The target, a DUF2789 domain-containing protein, has the sequence: MDTSKHTFSTLFQQLGLAADSDSIEDFIVRYSPLPSEVALQDAPFWSDSQAQFLEEGLEDDSDWAEIIDELDARMRH

The starting binder, an antibody Fv, has the sequences: VH: QVQLQESGAGLVKPSETLSLTCGVAGGSGSNDADSWIRQPPGKGLEWIGEIFAKGVAYYNPSLKSRVTISVDTSKSQFSLKLSSVTAADTAVYYCARERKDDNQYYLIEYWGQGTLVTVSS VL: DIQMTQSPSILSASVGDRVTITCRASQSVRKYKAWYQQKPGKAPTLVIYDTSNLQSGVPSRFSGTESGTEFTLTISSLQPDDFATYYCQQYYRNPLTFGQGTKLEIK

Folding the sequences together gives this model.
């Protein structure tokens, strides 16, 4: 696979969500803060396939782990 | 279809806590979201907050210091507590069921019949 | 908070009329807009979601459109059952907010 760096835009494209910077910010604002006891992939607003993608991206040595961790940090405010 | 029914005291004294429960029939799951909305007599609608099945809640900032929404999935119920009430909290209180739209945002779909809560001495 | 401003506050119309109710958001809410109908003594019911999508069971004479931060509910041929108060709503950002309402009255 290519060595392209993943961004919030590519992450949101993979999740099937609007991926322009304003749409990403607005999604984060709409569903923040996520309580500390709830893992990002376990948040109630994901579809089953979205939750599975996030979980696999964190558990495997995948290219997605860094950007998913960054989303997690953003969702805690 | 989903059916919602509010219950609780219709009269609350100033400074006390307003407490309501909503029973939900016809749908429950990890993806369900439910909400409370109120309408003062003859006035518009105000969103109080929402709660997801796992207990994640989001509140109207104007009420956040006084409001708690809880869920009891074993009874298919969720509840509202609003502390330190005044006459301004007199309203019809609606519980509601939310669903996702086609773009993953939750919107209010089904409403209970509403229950009037009067704050008076 | 995103303010939702409806116009007109009261609309008088006759059965068979084409009517429009307008809502303006204080900032973009993208497509995340809904319309509710409320009859006296009853709970609101969902009419339109996602700006233009008809809720199941709602007659096709109801439609929704948008332009910029303004969006409209249209009833193409008013029926007796349509006399009610209508509320617009955004569900894009917390807190979710409603317009102040438009009372649609028989002329």
């Amino acid at each position: 696979m290519d060595t392209s760096k993943h961004t919030f835009s590519t992450l949101f494209q993979q999740l099937g969500l609007a991926a322009d910077s304003d749409s990403i910010e607005d999604f984060i604002v709409r569903y923040s803060p996520l309580p500390s006891e709830v893992a990002l992939q376990d948040a109630p607003f994901w579809s089953d396939s979205q939750a599975q993608f996030l979980e696999e991206g964190l558990e495997d040595d995948s290219d997605w782990a860094e950007i998913i961790d960054e989303l997690d940090a953003r969702m805690r405010h | 279809q989903v059916q919602l029914q509010e219950s609780g005291a219709g009269l609350v004294k100033p400074s006390e806590t307003l407490s309501l429960t909503c029973g939900v029939a016809g749908g429950s799951g990890s993806n369900d979201a439910d909400s409370w909305i109120r309408q003062p007599p003859g006035k518009g609608l105000e969103w109080i907050g929402e709660i997801f099945a796992k207990g994640v809640a989001y509140y109207n900032p104007s009420l956040k210091s006084r409001v708690t929404i809880s869920v009891d999935t074993s009874k298919s119920q969720f509840s509202l507590k609003l502390s330190s009430v005044t006459a301004a909290d007199t309203a019809v209180y609606y519980c509601a069921r939310e669903r996702k739209d086609d773009n993953q945002y939750y919107l209010i779909e089904y409403w209970g019949q509403g229950t009037l809560v009067t704050v008076s001495s | 908070d995103i303010q939702m401003t409806q116009s007109p506050s009261i609309l008088s119309a006759s059965v068979g009329d084409r009517v429009t109710i307008t809502c303006r958001a204080s900032q973009s809410v993208r497509k995340y807009k809904a319309w509710y109908q409320q009859k006296p003594g009853k709970a609101p019911t969902l009419v339109i979601y996602d700006t233009s999508n008809l809720q199941s069971g709602v007659p096709s004479r109801f439609s929704g459109t948008e332009s910029g931060t303004e969006f409209t509910l249209t009833i193409s041929s008013l029926q007796p059952d349509d006399f009610a108060t209508y509320y617009c709503q955004q569900y894009y950002r917390n807190p979710l907010t409603f317009g102040q309402g438009t009372k649609l009255e028989i002329k």

The site combines a helical stretch carrying Asp22, Asp26, Phe27, Arg30 and Tyr31 with loops that present Leu17, Pro35, Pro44, Phe45 and Trp46. It thus offers both charged and hydrophobic surface. Target residues have no prefix, while H: and L: mark the binder's heavy and light chains, each numbered sequentially rather than by an antibody scheme.

At the start, the light chain faces Asp26, H:Glu50 forms a salt bridge with target Arg30, and other CDR-H2 residues rest against Tyr31, Pro35 and Pro44. All structures and effects here come from comparing computed models, not from measurement.

## Variant 1: H:Gln104Gly/L:Arg30Lys

The double replacement H:Gln104Gly/L:Arg30Lys is predicted to weaken binding. In CDR-H3, the glutamine only grazes Tyr31, Phe45, Ser47 and Gln50, and glycine keeps just the touch on Tyr31. In CDR-L1, arginine's salt bridge to Asp20 and hydrogen bond to Ser23 give way to a lysine bridge to Asp26, while L:Arg93 loses its own bridge there. Either replacement could be responsible. The starting design remains the parent sequence, the best so far, on which the next variant is built.

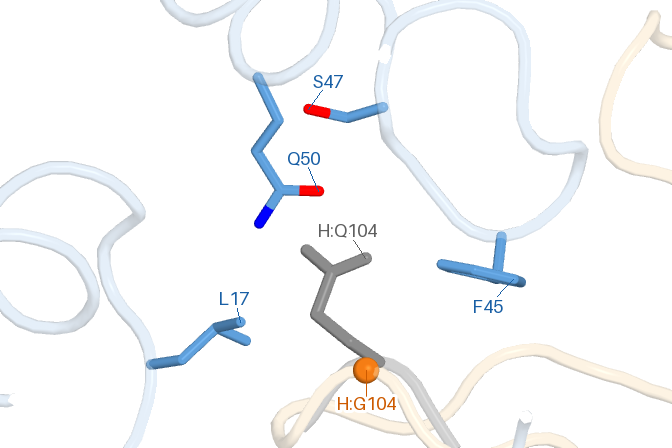
H:Gln104Gly, with the old side chain in gray, the new residue in orange and target Leu17, Phe45, Ser47 and Gln50 in blue. Here and below, any dashes link polar atoms that lie close in one sampled model; some don't hold up in repeat predictions, and the text doesn't count them.

## Variant 2: H:Gln104His

H:Gln104His scores level with the parent sequence and is not kept. Unlike glutamine, histidine lies against Leu17 and Phe27, and its backbone hydrogen-bonds to Tyr31. However, H:Tyr105 leaves Phe27 and H:Tyr106 loses its backbone bond to Tyr31, so gains and losses may cancel.

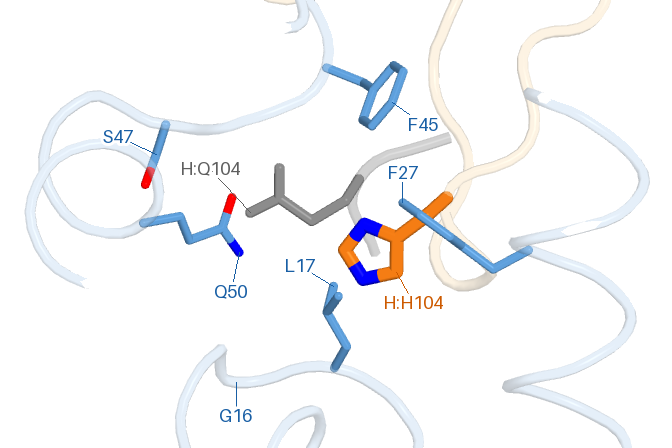
H:Gln104His beside target Leu17, Phe27 and Phe45.

## Variant 3: H:Lys100Leu

With H:Lys100Leu, affinity is expected to stay about the same. The CDR-H3 lysine merely brushes Phe45, Trp46 and Ser47, and leucine only skims Tyr31. A hydrophobic side chain probably gains little without a surface to bury itself against. Lysine stays.

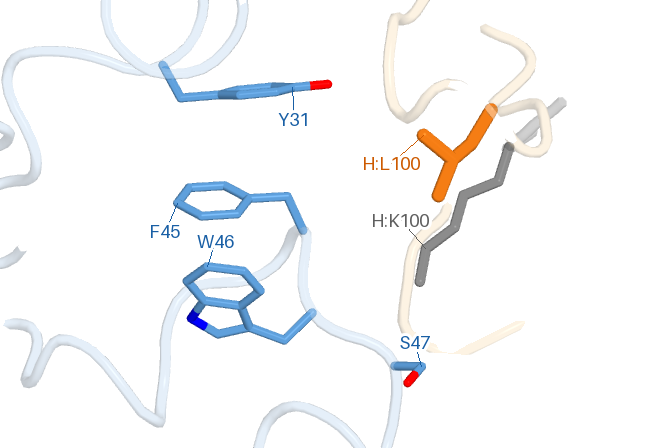
H:Lys100Leu with target Tyr31, Phe45, Trp46 and Ser47.

## Variant 4: H:Tyr58Val

H:Tyr58Val is predicted to destabilize the complex and is dropped. This CDR-H2 tyrosine hydrogen-bonds to the backbone of Tyr31 and rests on Tyr31 and Ser32. Valine makes no lasting contact, the binder shifts, and H:Tyr106 loses its hold on Tyr31 and Phe45. A short, nonpolar side chain apparently cannot span this gap.

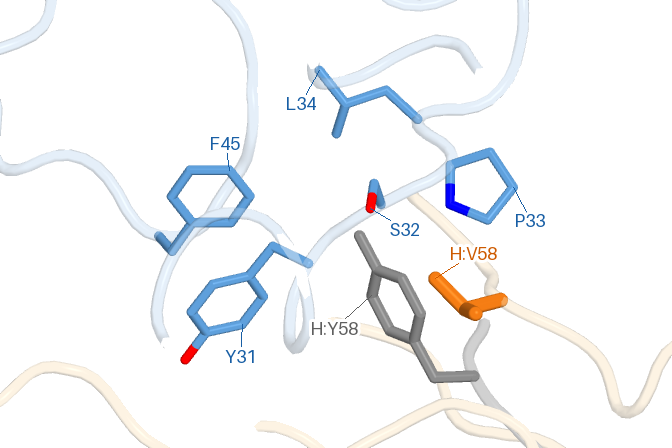
H:Tyr58Val near target Tyr31, Ser32 and Pro33.

## Variant 5: L:Tyr92Phe/L:Leu96Val

The CDR-L3 pair L:Tyr92Phe/L:Leu96Val leaves predicted binding essentially unchanged. Phenylalanine leans on Asp26 as tyrosine does, suggesting that the hydroxyl adds little. The shorter valine gives up leucine's contact with target Arg30, at no evident cost in this combination. Neither is carried forward.

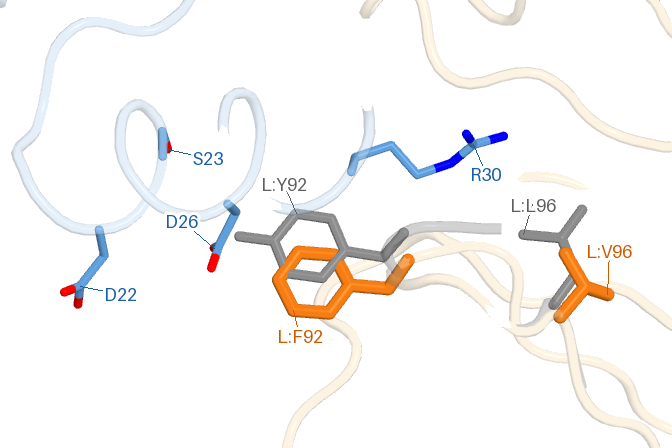
L:Tyr92Phe/L:Leu96Val with target Asp26 and Arg30.

## Variant 6: H:Phe52Pro

H:Phe52Pro scores far below the parent sequence and is discarded. The CDR-H2 phenylalanine sits against Pro44, a commonly favorable pairing of rings. With proline, the binder cannot be placed reliably, so no new contacts can be described. Loss of the aromatic ring is a plausible cause, and proline may also distort the loop.

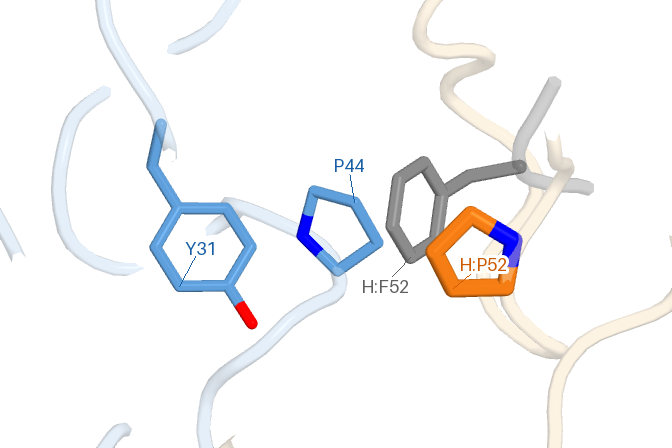
H:Phe52Pro beside target Tyr31 and Pro44.

## Variant 7: L:Tyr92Arg

L:Tyr92Arg is predicted to strengthen binding. Arginine preserves tyrosine's packing against Asp26 and adds a salt bridge to it, while H:Tyr105 gains hydrogen bonds to the backbone of Asp26 and Phe27. The carboxylate seems better served by a direct polar partner at this position than by a ring. This variant becomes the parent sequence.

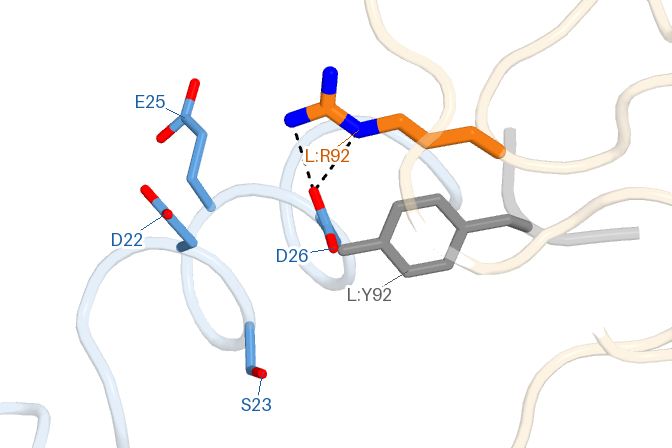
L:Tyr92Arg with target Asp22, Ser23, Glu25 and Asp26.

## Variant 8: H:Phe52Val

H:Phe52Val is expected to reduce affinity sharply, so phenylalanine stays. Valine still touches Pro44, and the contacts alone do not explain the drop. Taken with the proline result, it suggests that the position needs a broad aromatic face, which a small hydrophobic group cannot supply.

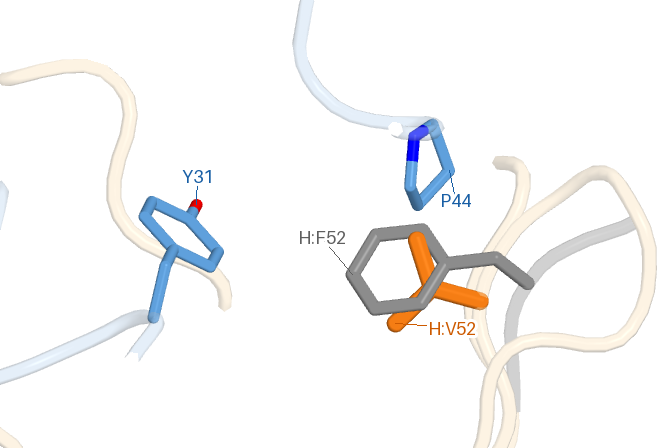
H:Phe52Val beside target Tyr31 and Pro44.

## Variant 9: H:Asn103Tyr

H:Asn103Tyr scores about even with the parent sequence and is set aside. Asparagine, in CDR-H3, lightly touches Leu17 and Ala18, whereas tyrosine finds no stable partner. Elsewhere, H:Lys100 gains a hydrogen bond to the Phe45 backbone and H:Gln104 loses one to Gln50, perhaps an even trade.

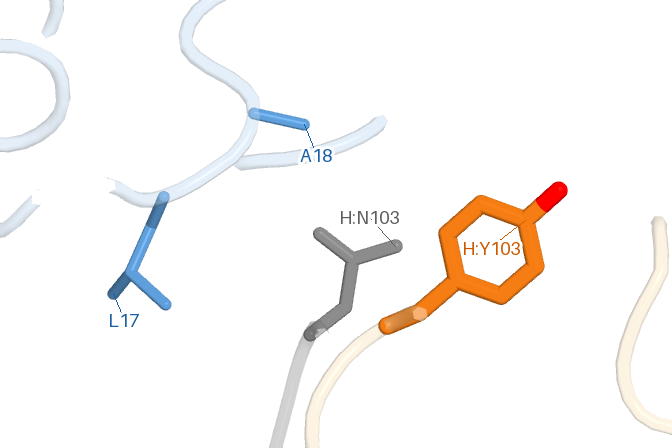
H:Asn103Tyr near target Leu17 and Ala18.

## Variant 10: L:Arg92Gln

Little change in affinity is expected from L:Arg92Gln. Glutamine remains against Asp26 and substitutes a hydrogen bond for the salt bridge. This refines the reading of variant 7: a polar bond to Asp26 seems to matter more here than a positive charge. The parent sequence keeps arginine.

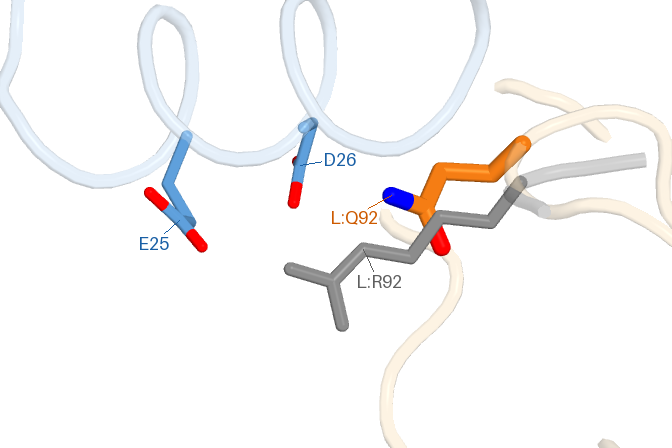
L:Arg92Gln with target Glu25 and Asp26.

## Variant 11: L:Tyr32His

L:Tyr32His is predicted to leave the complex about as stable as before. In the parent sequence, this CDR-L1 tyrosine lies against Asp26 and hydrogen-bonds to it. Histidine, another ring with a polar group, does both, which likely explains the tie. Tyrosine is retained.

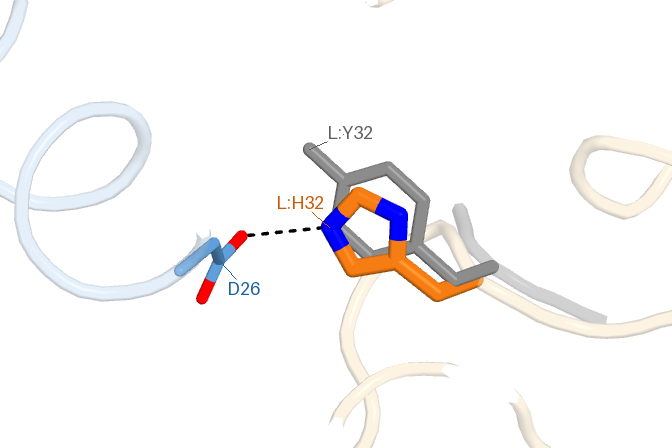
L:Tyr32His beside target Asp26.

## Variant 12: H:Tyr58Lys

H:Tyr58Lys scores on a par with the parent sequence and is not adopted. Lysine reproduces tyrosine's packing and backbone hydrogen bond at Tyr31, and also bonds to the backbone of Pro33. Set against valine, this implies that reach and a hydrogen-bond donor count for more here than aromaticity.

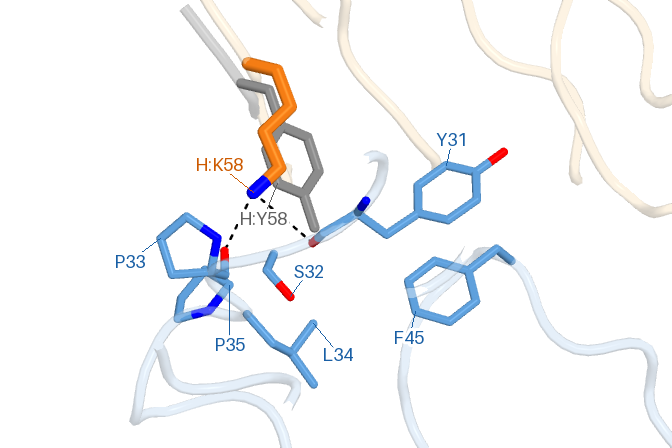
H:Tyr58Lys near target Tyr31, Ser32 and Pro33.

## Variant 13: H:Tyr105Ser

H:Tyr105Ser is expected to enhance affinity. The CDR-H3 tyrosine bonds to the backbone of Asp26 and Phe27 and presses on Asp26 and Arg30, whereas serine hardly reaches Arg30 and Tyr31. The gains appear elsewhere: H:Glu98 forms a salt bridge with target Arg30, and H:Asn31 hydrogen-bonds to the backbone of Pro44 and Trp46. Removing a bulky ring may let neighboring residues settle closer, even though that ring had contacts of its own. Serine enters the parent sequence.

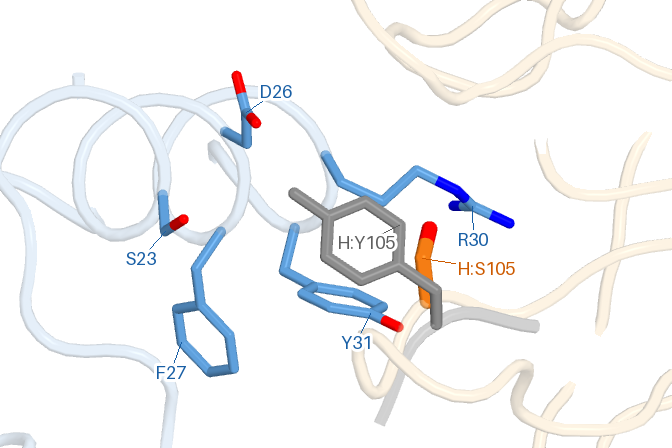
H:Tyr105Ser with target Asp26, Phe27, Arg30 and Tyr31.

## Variant 14: L:Tyr32Phe

Predicted binding holds steady with L:Tyr32Phe, which is not kept. Phenylalanine loses the hydrogen bond to Asp26 but stays packed against it. Together with the histidine result, this suggests that a ring is enough here, perhaps because L:Arg92 already gives Asp26 a polar partner.

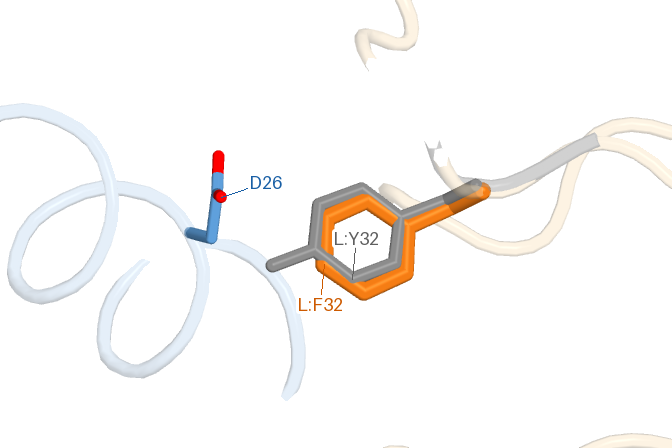
L:Tyr32Phe beside target Asp26.

## Variant 15: H:Gln104Leu/L:Leu96Phe

H:Gln104Leu/L:Leu96Phe is predicted to stabilize the complex, and both replacements are kept. In the parent sequence, H:Gln104 touches Leu17 and bonds to Tyr31 through its own backbone. Leucine retains these contacts and also nestles against Phe27, Phe45 and Trp46, a nonpolar cluster suited to an aliphatic side chain. L:Phe96 lies against target Arg30, which L:Leu96 only grazed. H:Asn31 and H:Phe52 now meet Phe45, although the H:Glu98 salt bridge and the earlier H:Asn31 bonds are lost. Better burial probably explains the gain, but neither replacement can be credited alone.

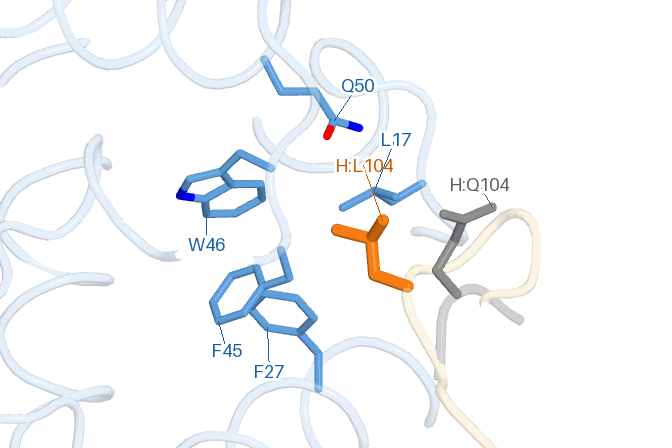
H:Gln104Leu among target Leu17, Phe27, Phe45 and Trp46.

## The resulting design

The best design combines H:Gln104Leu/H:Tyr105Ser/L:Tyr92Arg/L:Leu96Phe. It scores far above the start, and its interface is modelled with confidence.

Its sequences are: VH: QVQLQESGAGLVKPSETLSLTCGVAGGSGSNDADSWIRQPPGKGLEWIGEIFAKGVAYYNPSLKSRVTISVDTSKSQFSLKLSSVTAADTAVYYCARERKDDNLSYLIEYWGQGTLVTVSS VL: DIQMTQSPSILSASVGDRVTITCRASQSVRKYKAWYQQKPGKAPTLVIYDTSNLQSGVPSRFSGTESGTEFTLTISSLQPDDFATYYCQQYRRNPFTFGQGTKLEIK

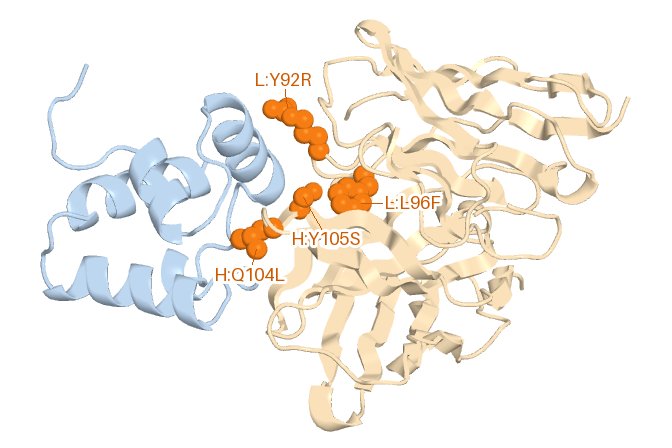
The final complex, with the target in pale blue, the binder in pale orange and side chains that differ from the start as orange spheres.

## What the predictions favor

On the acidic part of the helix, the predictions favor a long polar side chain at L:92, arginine or glutamine, that bonds to Asp26. Beside it, L:32 accepts any of the rings tried, and L:Arg30 pairs with Asp22 and Asp26. Target Arg30 is held by a salt bridge from H:Glu50, a hydrogen bond from L:Asn94 and the ring of L:Phe96.

On the hydrophobic surface, they favor an aromatic ring at H:52 against Pro44, and a long hydrogen-bond donor at H:58 that reaches the Tyr31 backbone. Leucine at H:104, among Leu17, Phe27, Phe45 and Trp46, is favored in combination with L:Phe96, and a small serine is preferred to tyrosine at H:105.

The replacements to avoid are proline or valine at H:52 above all, then valine at H:58 and the pair H:Gln104Gly/L:Arg30Lys. More hydrophobic side chains at the loosely engaged H:100 and H:103 bring no predicted benefit.